# Shaping a minibinder against a HIT domain protein

The target was a HIT domain-containing protein from Mycoplasmatota, and the sequence used may represent just one domain of it.

Target sequence: MEEIHLTFKKIINRELASEIIYEDEKVIAIMDKFPYNPGHFLVITKNHSVNLKDSKTDDITYAFAKAVELANVRRKEGHFEDFKVVVNNGRDAGQVIDHLHIHIIPFYPKDKKEK

Starting sequence of the 75-residue minibinder: MTDRERFRAVVDALPELARRALGDAYSEDVARYVAALQDRRRAIIRNRDDYTDEMWAELKAKNLRAFDEFLELLR

Co-folded model of the target and the binder:
Amino acid sequence: MEEIHLTFKKIINRELASEIIYEDEKVIAIMDKFPYNPGHFLVITKNHSVNLKDSKTDDITYAFAKAVELANVRRKEGHFEDFKVVVNNGRDAGQVIDHLHIHIIPFYPKDKKEK
Amino acid sequence: MTDRERFRAVVDALPELARRALGDAYSEDVARYVAALQDRRRAIIRNRDDYTDEMWAELKAKNLRAFDEFLELLR
Repeated sequence: MEEIHLTFKKIINRELASEIIYEDEKVIAIMDKFPYNPGHFLVITKNHSVNLKDSKTDDITYAFAKAVELANVRRKEGHFEDFKVVVNNGRDAGQVIDHLHIHIIPFYPKDKKEK
Repeated sequence: MTDRERFRAVVDALPELARRALGDAYSEDVARYVAALQDRRRAIIRNRDDYTDEMWAELKAKNLRAFDEFLELLR
């Protein structure tokens, strides 16, 4: 397997440094090193699957619920108000790391301003 | 040259910088990842005026550190 696709496994195993904001037996949540907007974070499944095409339903359900829970905790703490929940599911959809991960991408008032 | 133009030049050079640093390790998968990083940075540059100077400086610094760390992982 190409080394780049092991990035999240290495983070889970603490072989690569990351800013971890949550971890349990099923997921790890880390700040994205290349954020789209400030506060962008990832929820990464510990069971390895490439994306939503080959993931177990229980892993998908848990990871999405946890991603939304973490987003709302951070929202209530004042970090942001609006956000997207994104999975780039497949190469043509922009997936580059073959390990299921959910993006939480905060958005700030500029997306709502009138001309 | 403005600060935004300087950062854009760095972002535009990311594929060549990665190719030079990685040589034979510059695979098709790595090239796609570098292109995806480039796209994220171009979006940030287009939105420069929506960031405070402090947020902008942080986003730039994170990009430079993260790209260097990325290359170290693959050598």

The site on the target included a loop from D32 to P38, where charged residues lay beside the aromatic F34 and Y36. It also took in residues near the N-terminus, among them I4, K10 and L16, and a patch formed by R91, V96 and I97. The binder faced this surface mainly with helices 2 and 3.

All structures and binding outcomes described here came from computer prediction, and none was measured. Each variant was made from the baseline, meaning the best design so far, and compared with it. Its mutations were carried forward only if it did better.

## Helices 2 and 3 along the target's aromatic loop

The first variant combined R to L at position 40, in helix 2, with Y to L at position 51, in the following loop. Binder R40 had formed a salt bridge with target D32, hydrogen-bonded to the F34 backbone and rested against F34 and Y36. Binder Y51 had hydrogen-bonded to target N37. With these mutations, the binder was predicted to bind less tightly. It could not be placed reliably on the target, perhaps because leucine cannot supply those polar interactions.

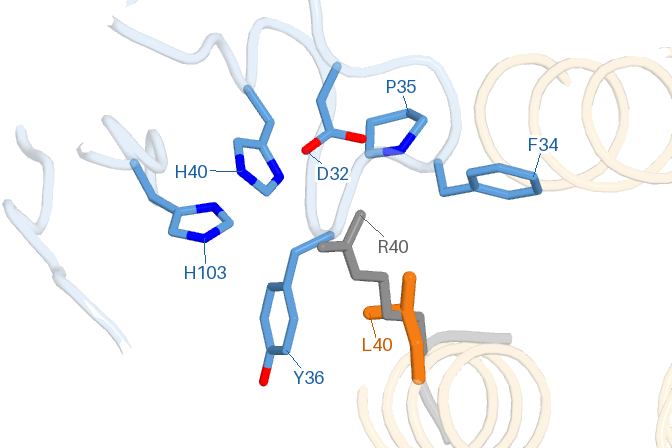
R to L at binder position 40 is shown near D32, F34 and Y36, with the old side chain gray, the new one orange and these target residues blue. Only one of the repeated predictions is pictured each time, with dashes for its possible hydrogen bonds; some don't hold up in repeat predictions, and the text doesn't count them.

Next, R to K at position 40 altered the same partner of target D32, alongside N to Y at position 47, a helix 2 residue with no consistent target contact. The change hurt predicted binding, and the binder's placement was uncertain. Lysine keeps the positive charge, so arginine's reach and hydrogen-bonding geometry may have mattered, although the tyrosine could also have been responsible.

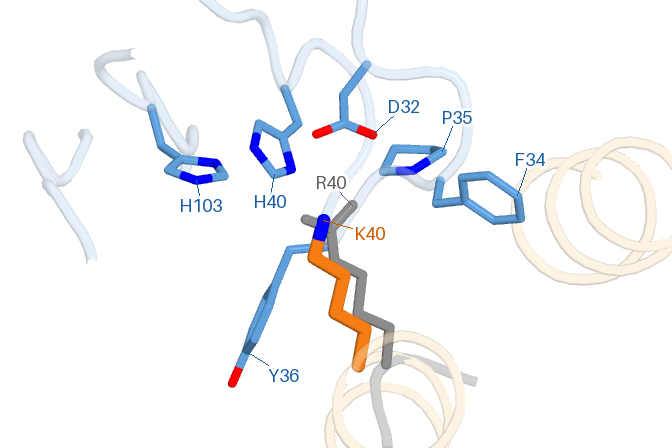
R to K at binder position 40 is shown with target D32, F34 and Y36.

N to S at position 47 changed that uninvolved asparagine again, now with A to R at position 66, where helix 3 had lain against target K33 and F34. In simulations of the complex, this variant was predicted to bind less favorably than the baseline. No dependable arrangement emerged. A long, positive side chain may have been crowded here, or repelled by target K33.

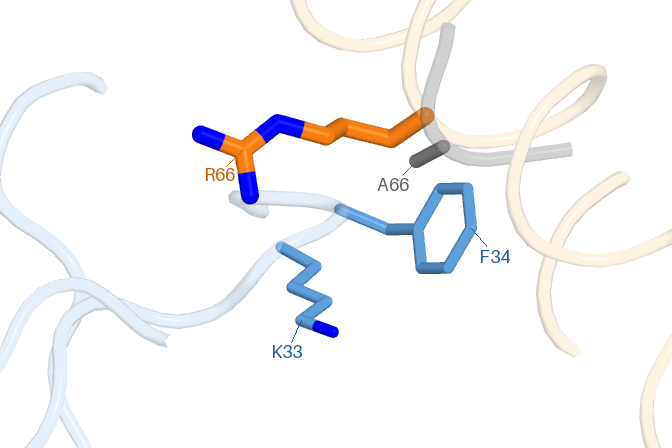
A to R at binder position 66 is shown beside target K33 and F34.

R to V at position 40 replaced the arginine that bridged to target D32, while N to F at position 63 replaced a helix 3 residue that had grazed target F34. The computed verdict was greatly reduced binding, with no trustworthy geometry to inspect. Every replacement of binder R40 had now accompanied a decline, suggesting that its polar network mattered, though none was tested alone.

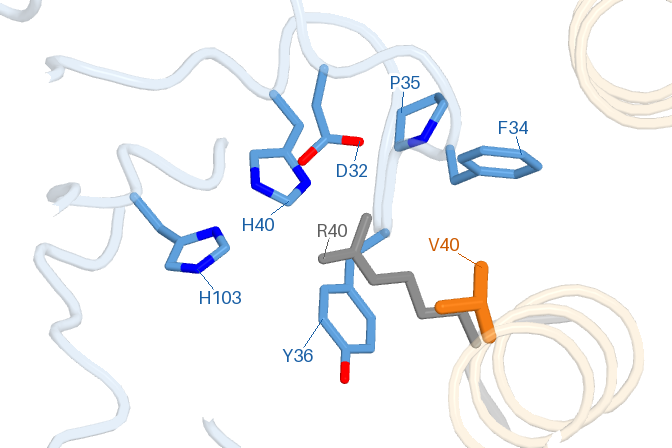
R to V at binder position 40 is shown near target D32, F34 and Y36, with the variant laid onto the earlier design's pose.

## Around the target's R91, I4 and F34

Another variant paired E to W at position 28, in helix 2, with N to D at position 47. The glutamate had only brushed target R91, and the asparagine had no regular partner. Checked in silico, the pair looked like a downgrade. Losing a negative charge near target R91 was one possible cause, but the complex was too uncertain for contacts to explain the result.

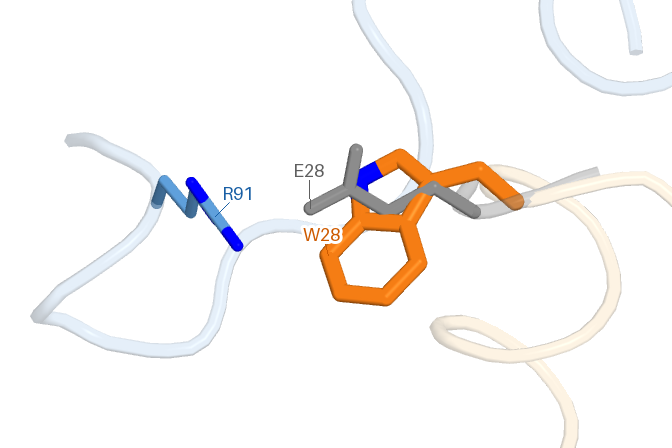
E to W at binder position 28 is shown beside target R91.

Y to E at position 33 came with F to Y at position 67. Binder Y33, in helix 2, had nestled against target I4, V96 and I97, while binder F67, in helix 3, had lightly touched target F34. The predicted effect on binding was strongly detrimental, and no clear binding mode was found. Burying a carboxylate among hydrophobic side chains is costly, so the glutamate may have contributed.

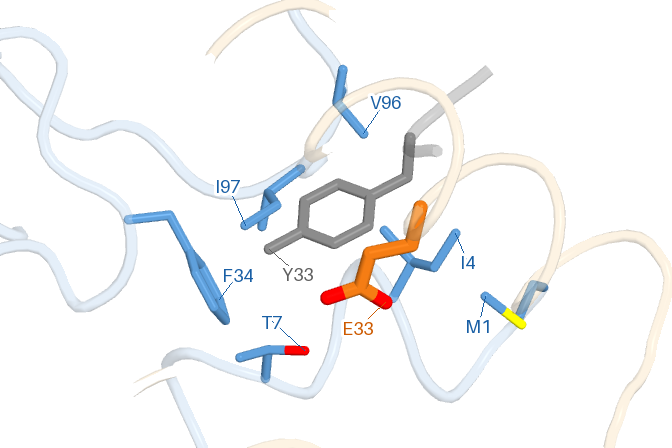
Y to E at binder position 33 is shown among target I4, F34, V96 and I97.

In helix 3, A to F at position 66 was combined with L to M at position 74. The alanine had sat against target K33 and F34, and the leucine against target E3. With both mutations, the modelled binder appeared to bind less tightly, and its position was unresolved. As with arginine earlier, the larger side chain may not have fitted at position 66.

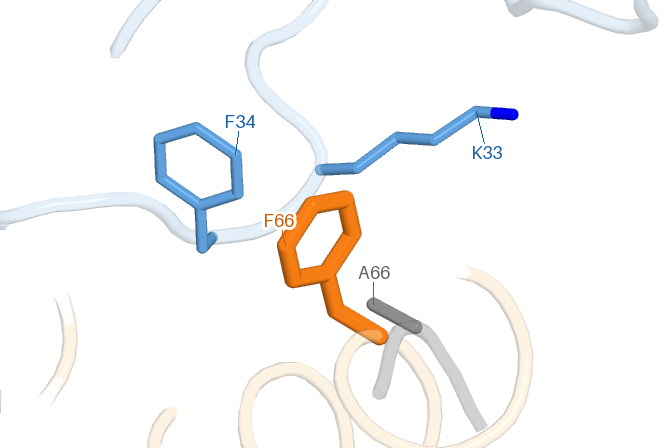
A to F at binder position 66 is shown with target K33 and F34.

Also in helix 3, N to F at position 63 was combined with F to L at position 70. The asparagine had grazed target F34, and the original phenylalanine had leaned on target I4. This change greatly helped predicted binding, and both mutations entered the baseline.

Binder F63 and L70 both settled against target F34. Binder R32 gained a hydrogen bond to the target's R91 backbone and contact with V96, and binder D29 pressed against target H5, while binder R41 stopped resting on target F34. A better hydrophobic enclosure of that ring plausibly explained the gain. F63 had also appeared in the unsuccessful variant carrying V40, so it did not guarantee an improvement.

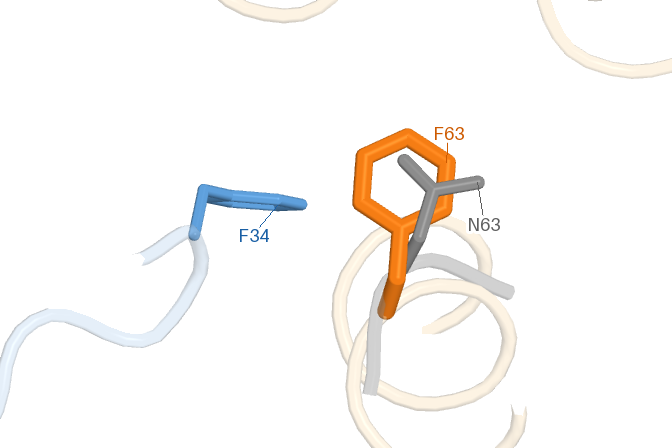
N to F at binder position 63 is shown beside target F34.

## The target's N-terminus and the V96 patch

On this baseline, Y to L at position 51 was tried with L to E at position 74. The loop tyrosine had skimmed target N37 and P38, and the leucine had lain against target E3 and I4. In simulations, the variant was predicted to bind less favorably than the baseline. Binder L51 just reached target N37, E74 only grazed target M1 and I4, and binder D29 and R32 lost interactions at the target's R91 and V96 patch. Glutamate probably suited neither the acidic E3 nor the hydrophobic I4 of the target.

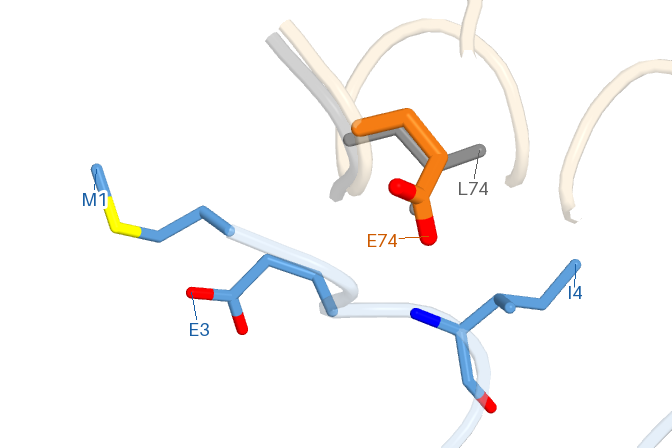
L to E at binder position 74 is shown near target M1, E3 and I4.

Helix 2 then received Y to I at position 33 and I to Y at position 44. Binder Y33 had contacted target I4, F34, V96 and I97, and binder I44 had rested on target Y36. The predicted verdict was sharply reduced binding. The new isoleucine kept only target I4 and V96, the new tyrosine found no lasting partner, and binder S27 and D29 lost touch with target E2. Isoleucine seemed too short to span the patch, while tyrosine may have fitted poorly beside target Y36.

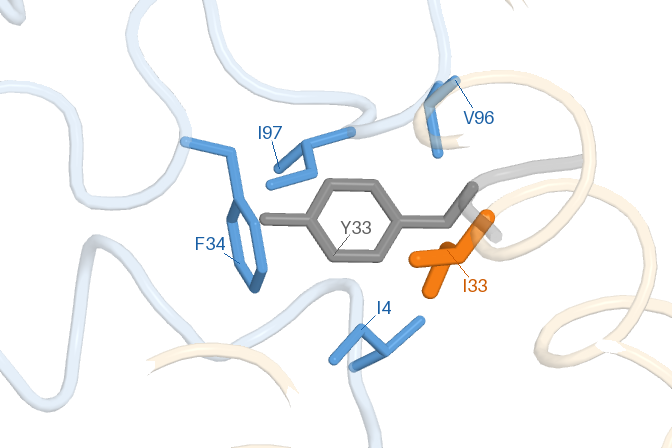
Y to I at binder position 33 is shown among target I4, F34, V96 and I97.

R to K at position 32 accompanied E to I at position 69. In helix 2, binder R32 had hydrogen-bonded to the backbone of target R91 and Q95 and lain against R91 and V96. In helix 3, binder E69 had formed a salt bridge with target K33. Checked in silico, this looked like a major downgrade. The lysine made no persistent contact, and the isoleucine merely brushed target L16. Both mutations removed polar interactions, so either could have driven the loss.

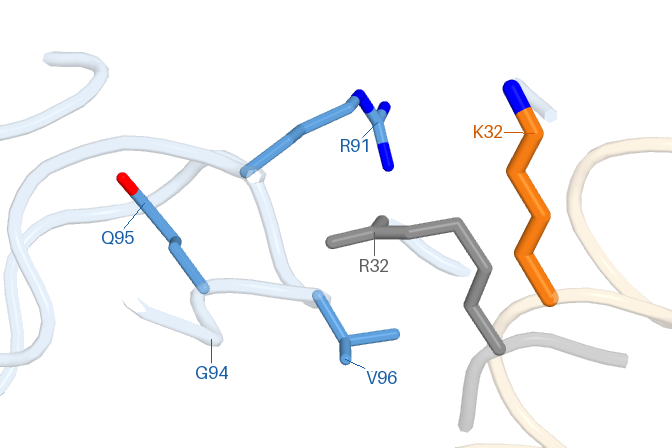
R to K at binder position 32 is shown with target R91, G94, Q95 and V96.

## The binder's connecting loop and the target's F34

T to S at position 52, a loop residue with no stable target contact, was paired with F to Y at position 63, which had lain against target F34. The computed effect on binding was detrimental. Binder Y63 still met target F34, although binder D29 no longer rested against target E2. The added hydroxyl may have been awkward to bury, but the contacts offered no clear explanation.

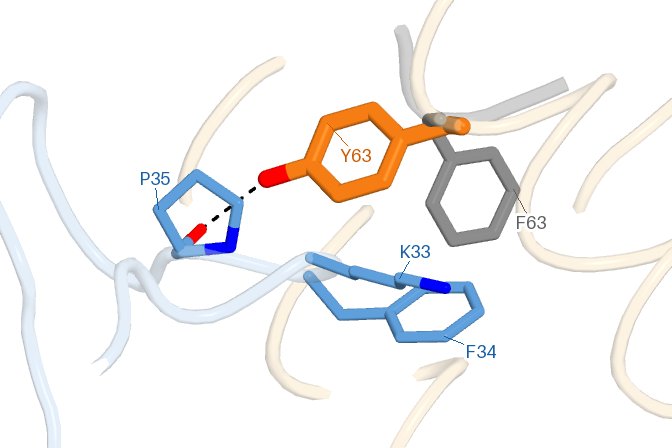
F to Y at binder position 63 is shown near target K33, F34 and P35.

R to E at position 41 came with T to I at position 52. The helix 2 arginine had hydrogen-bonded to the backbone of target P35, while the threonine had no regular partner. With these mutations, the binder was predicted to bind much less tightly, and its placement became unreliable. A carboxylate may have been unwelcome near the target loop's backbone carbonyls, or isoleucine may have disturbed the binder's own loop.

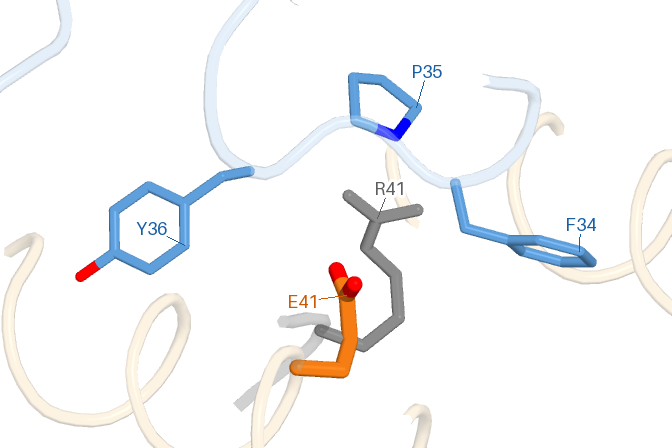
R to E at binder position 41 is shown beside target F34, P35 and Y36.

D to A at position 50, a loop residue that had grazed target K110, was joined by F to L at position 63, a partner of target F34. The change badly hurt predicted binding. Binder A50 brushed target P38, and L63 still met target F34, but binder R32 lost interactions with target R91 and V96, and binder L73 left target L16. Leucine may have supported the interface less well than a flat ring, though the lost aspartate could also have mattered.

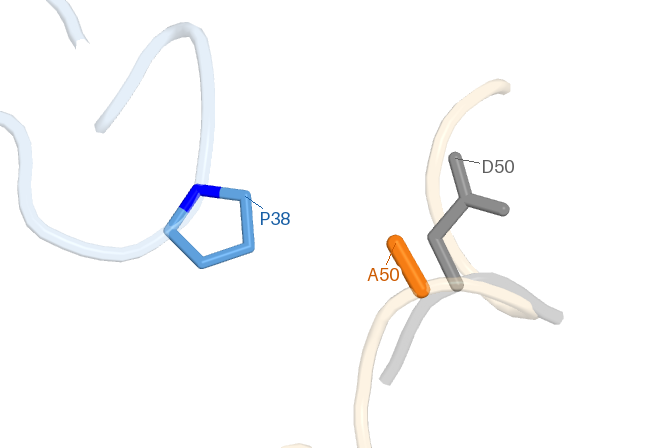
D to A at binder position 50 is shown near target P38, with the old binder laid onto the new pose.

R to N at position 41 replaced the arginine bonded to target P35, together with F to V at position 67, which had lightly touched target F34. In simulations, this variant was predicted to bind far less favorably than the baseline. Binder N41 only skimmed target F34, V67 had no lasting partner, and the binder shifted, losing hydrogen bonds to target E2 and the R91 backbone. Shrinking both side chains may have changed how the helices sat around target F34.

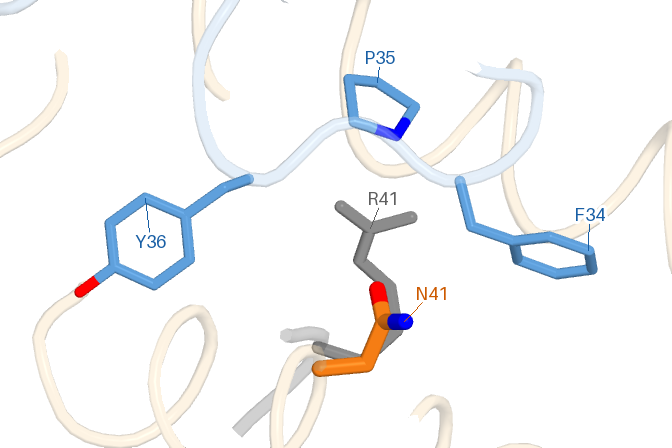
R to N at binder position 41 is shown beside target F34, P35 and Y36.

D to Y at position 49, a loop residue without a regular target partner, came with A to I at position 66, which had touched target K33 and F34. The computed verdict was greatly reduced binding, and the binder's placement was uncertain. Once again a bulkier residue at position 66 accompanied a loss, suggesting little room there.

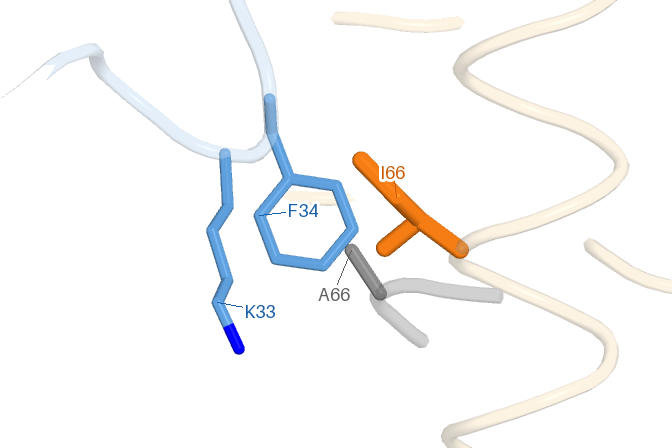
A to I at binder position 66 is shown with target K33 and F34.

## The flanks at target Y36 and K10

N to R at position 47 was paired with Y to W at position 51. In this baseline, the asparagine had just reached target K110, and the tyrosine had skimmed target N37 and P38. Checked in silico, the pair looked like an upgrade, and both mutations were kept. Binder R47 lay against target Y36 and hydrogen-bonded to its backbone and to N37, while binder W51 had no persistent target contact. Arginine's reach plausibly helped, although tryptophan might also have steadied the binder's loop.

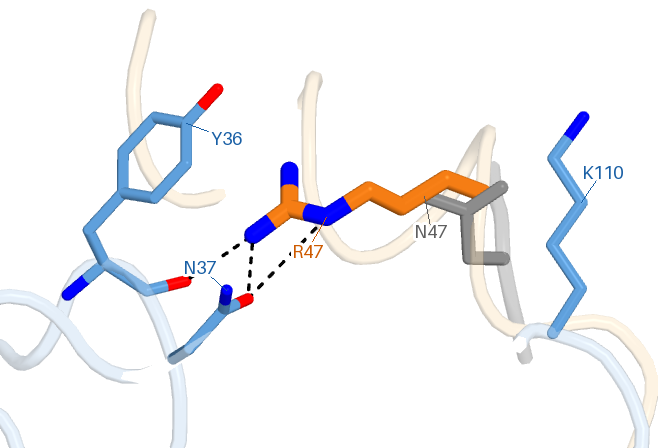
N to R at binder position 47 is shown with target Y36, N37 and K110.

R to M at position 41 accompanied L to E at position 73. The arginine had hydrogen-bonded to the target's P35 backbone, and the helix 3 leucine had rested on target T7, K10 and L16. The predicted effect on binding was favorable, and both mutations were carried forward. Binder E73 formed a salt bridge with target K10 and still touched L16, despite lying near the like-charged target E3. Binder M41 grazed target F34 and P35, binder I44 settled on target Y36, and binder A36 took over from R32 against target V96. The salt bridge may have helped, as may methionine's long, nonpolar chain.

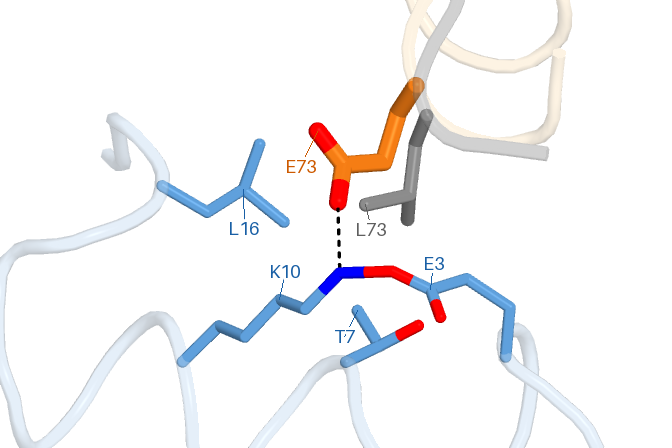
L to E at binder position 73 is shown with target E3, T7, K10 and L16.

## The whole interface

That last variant was the best design, predicted to bind far better than the start, with a confidently modelled interface. Its new residues were M41, R47, W51, F63, L70 and E73.

Final sequence: MTDRERFRAVVDALPELARRALGDAYSEDVARYVAALQDRMRAIIRRRDDWTDEMWAELKAKFLRAFDELLEELR

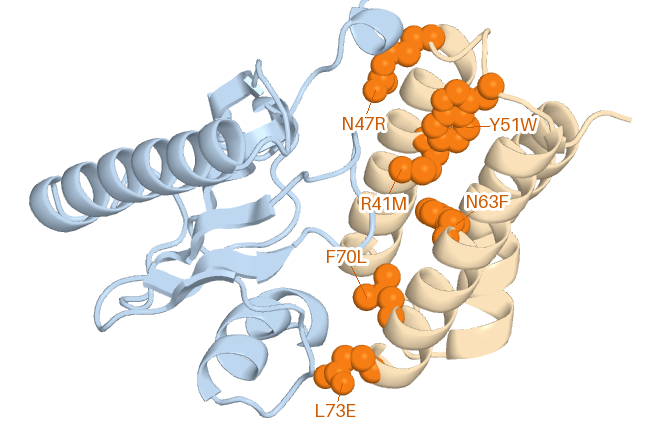
The final complex is shown with the target pale blue, the binder pale orange and the side chains that differ from the start as orange spheres.

Because mutations always came in pairs, preferences at single positions remained inferences. The predictions favored a hydrophobic enclosure for target F34, built from binder L37, F63, F67 and L70, with a small alanine at position 66. They favored binder Y33 across target I4, V96 and I97, and aliphatic residues at positions 44 and 74. For polar contacts, they favored binder arginines at position 40 for target D32, at 47 for target Y36 and N37, and at 32 beside target R91, plus a glutamate at 73 for target K10. They disfavored bulk at binder position 66, tyrosine or leucine at 63, lysine for arginine at 32 or 40, and glutamate at 33, 41 or 74.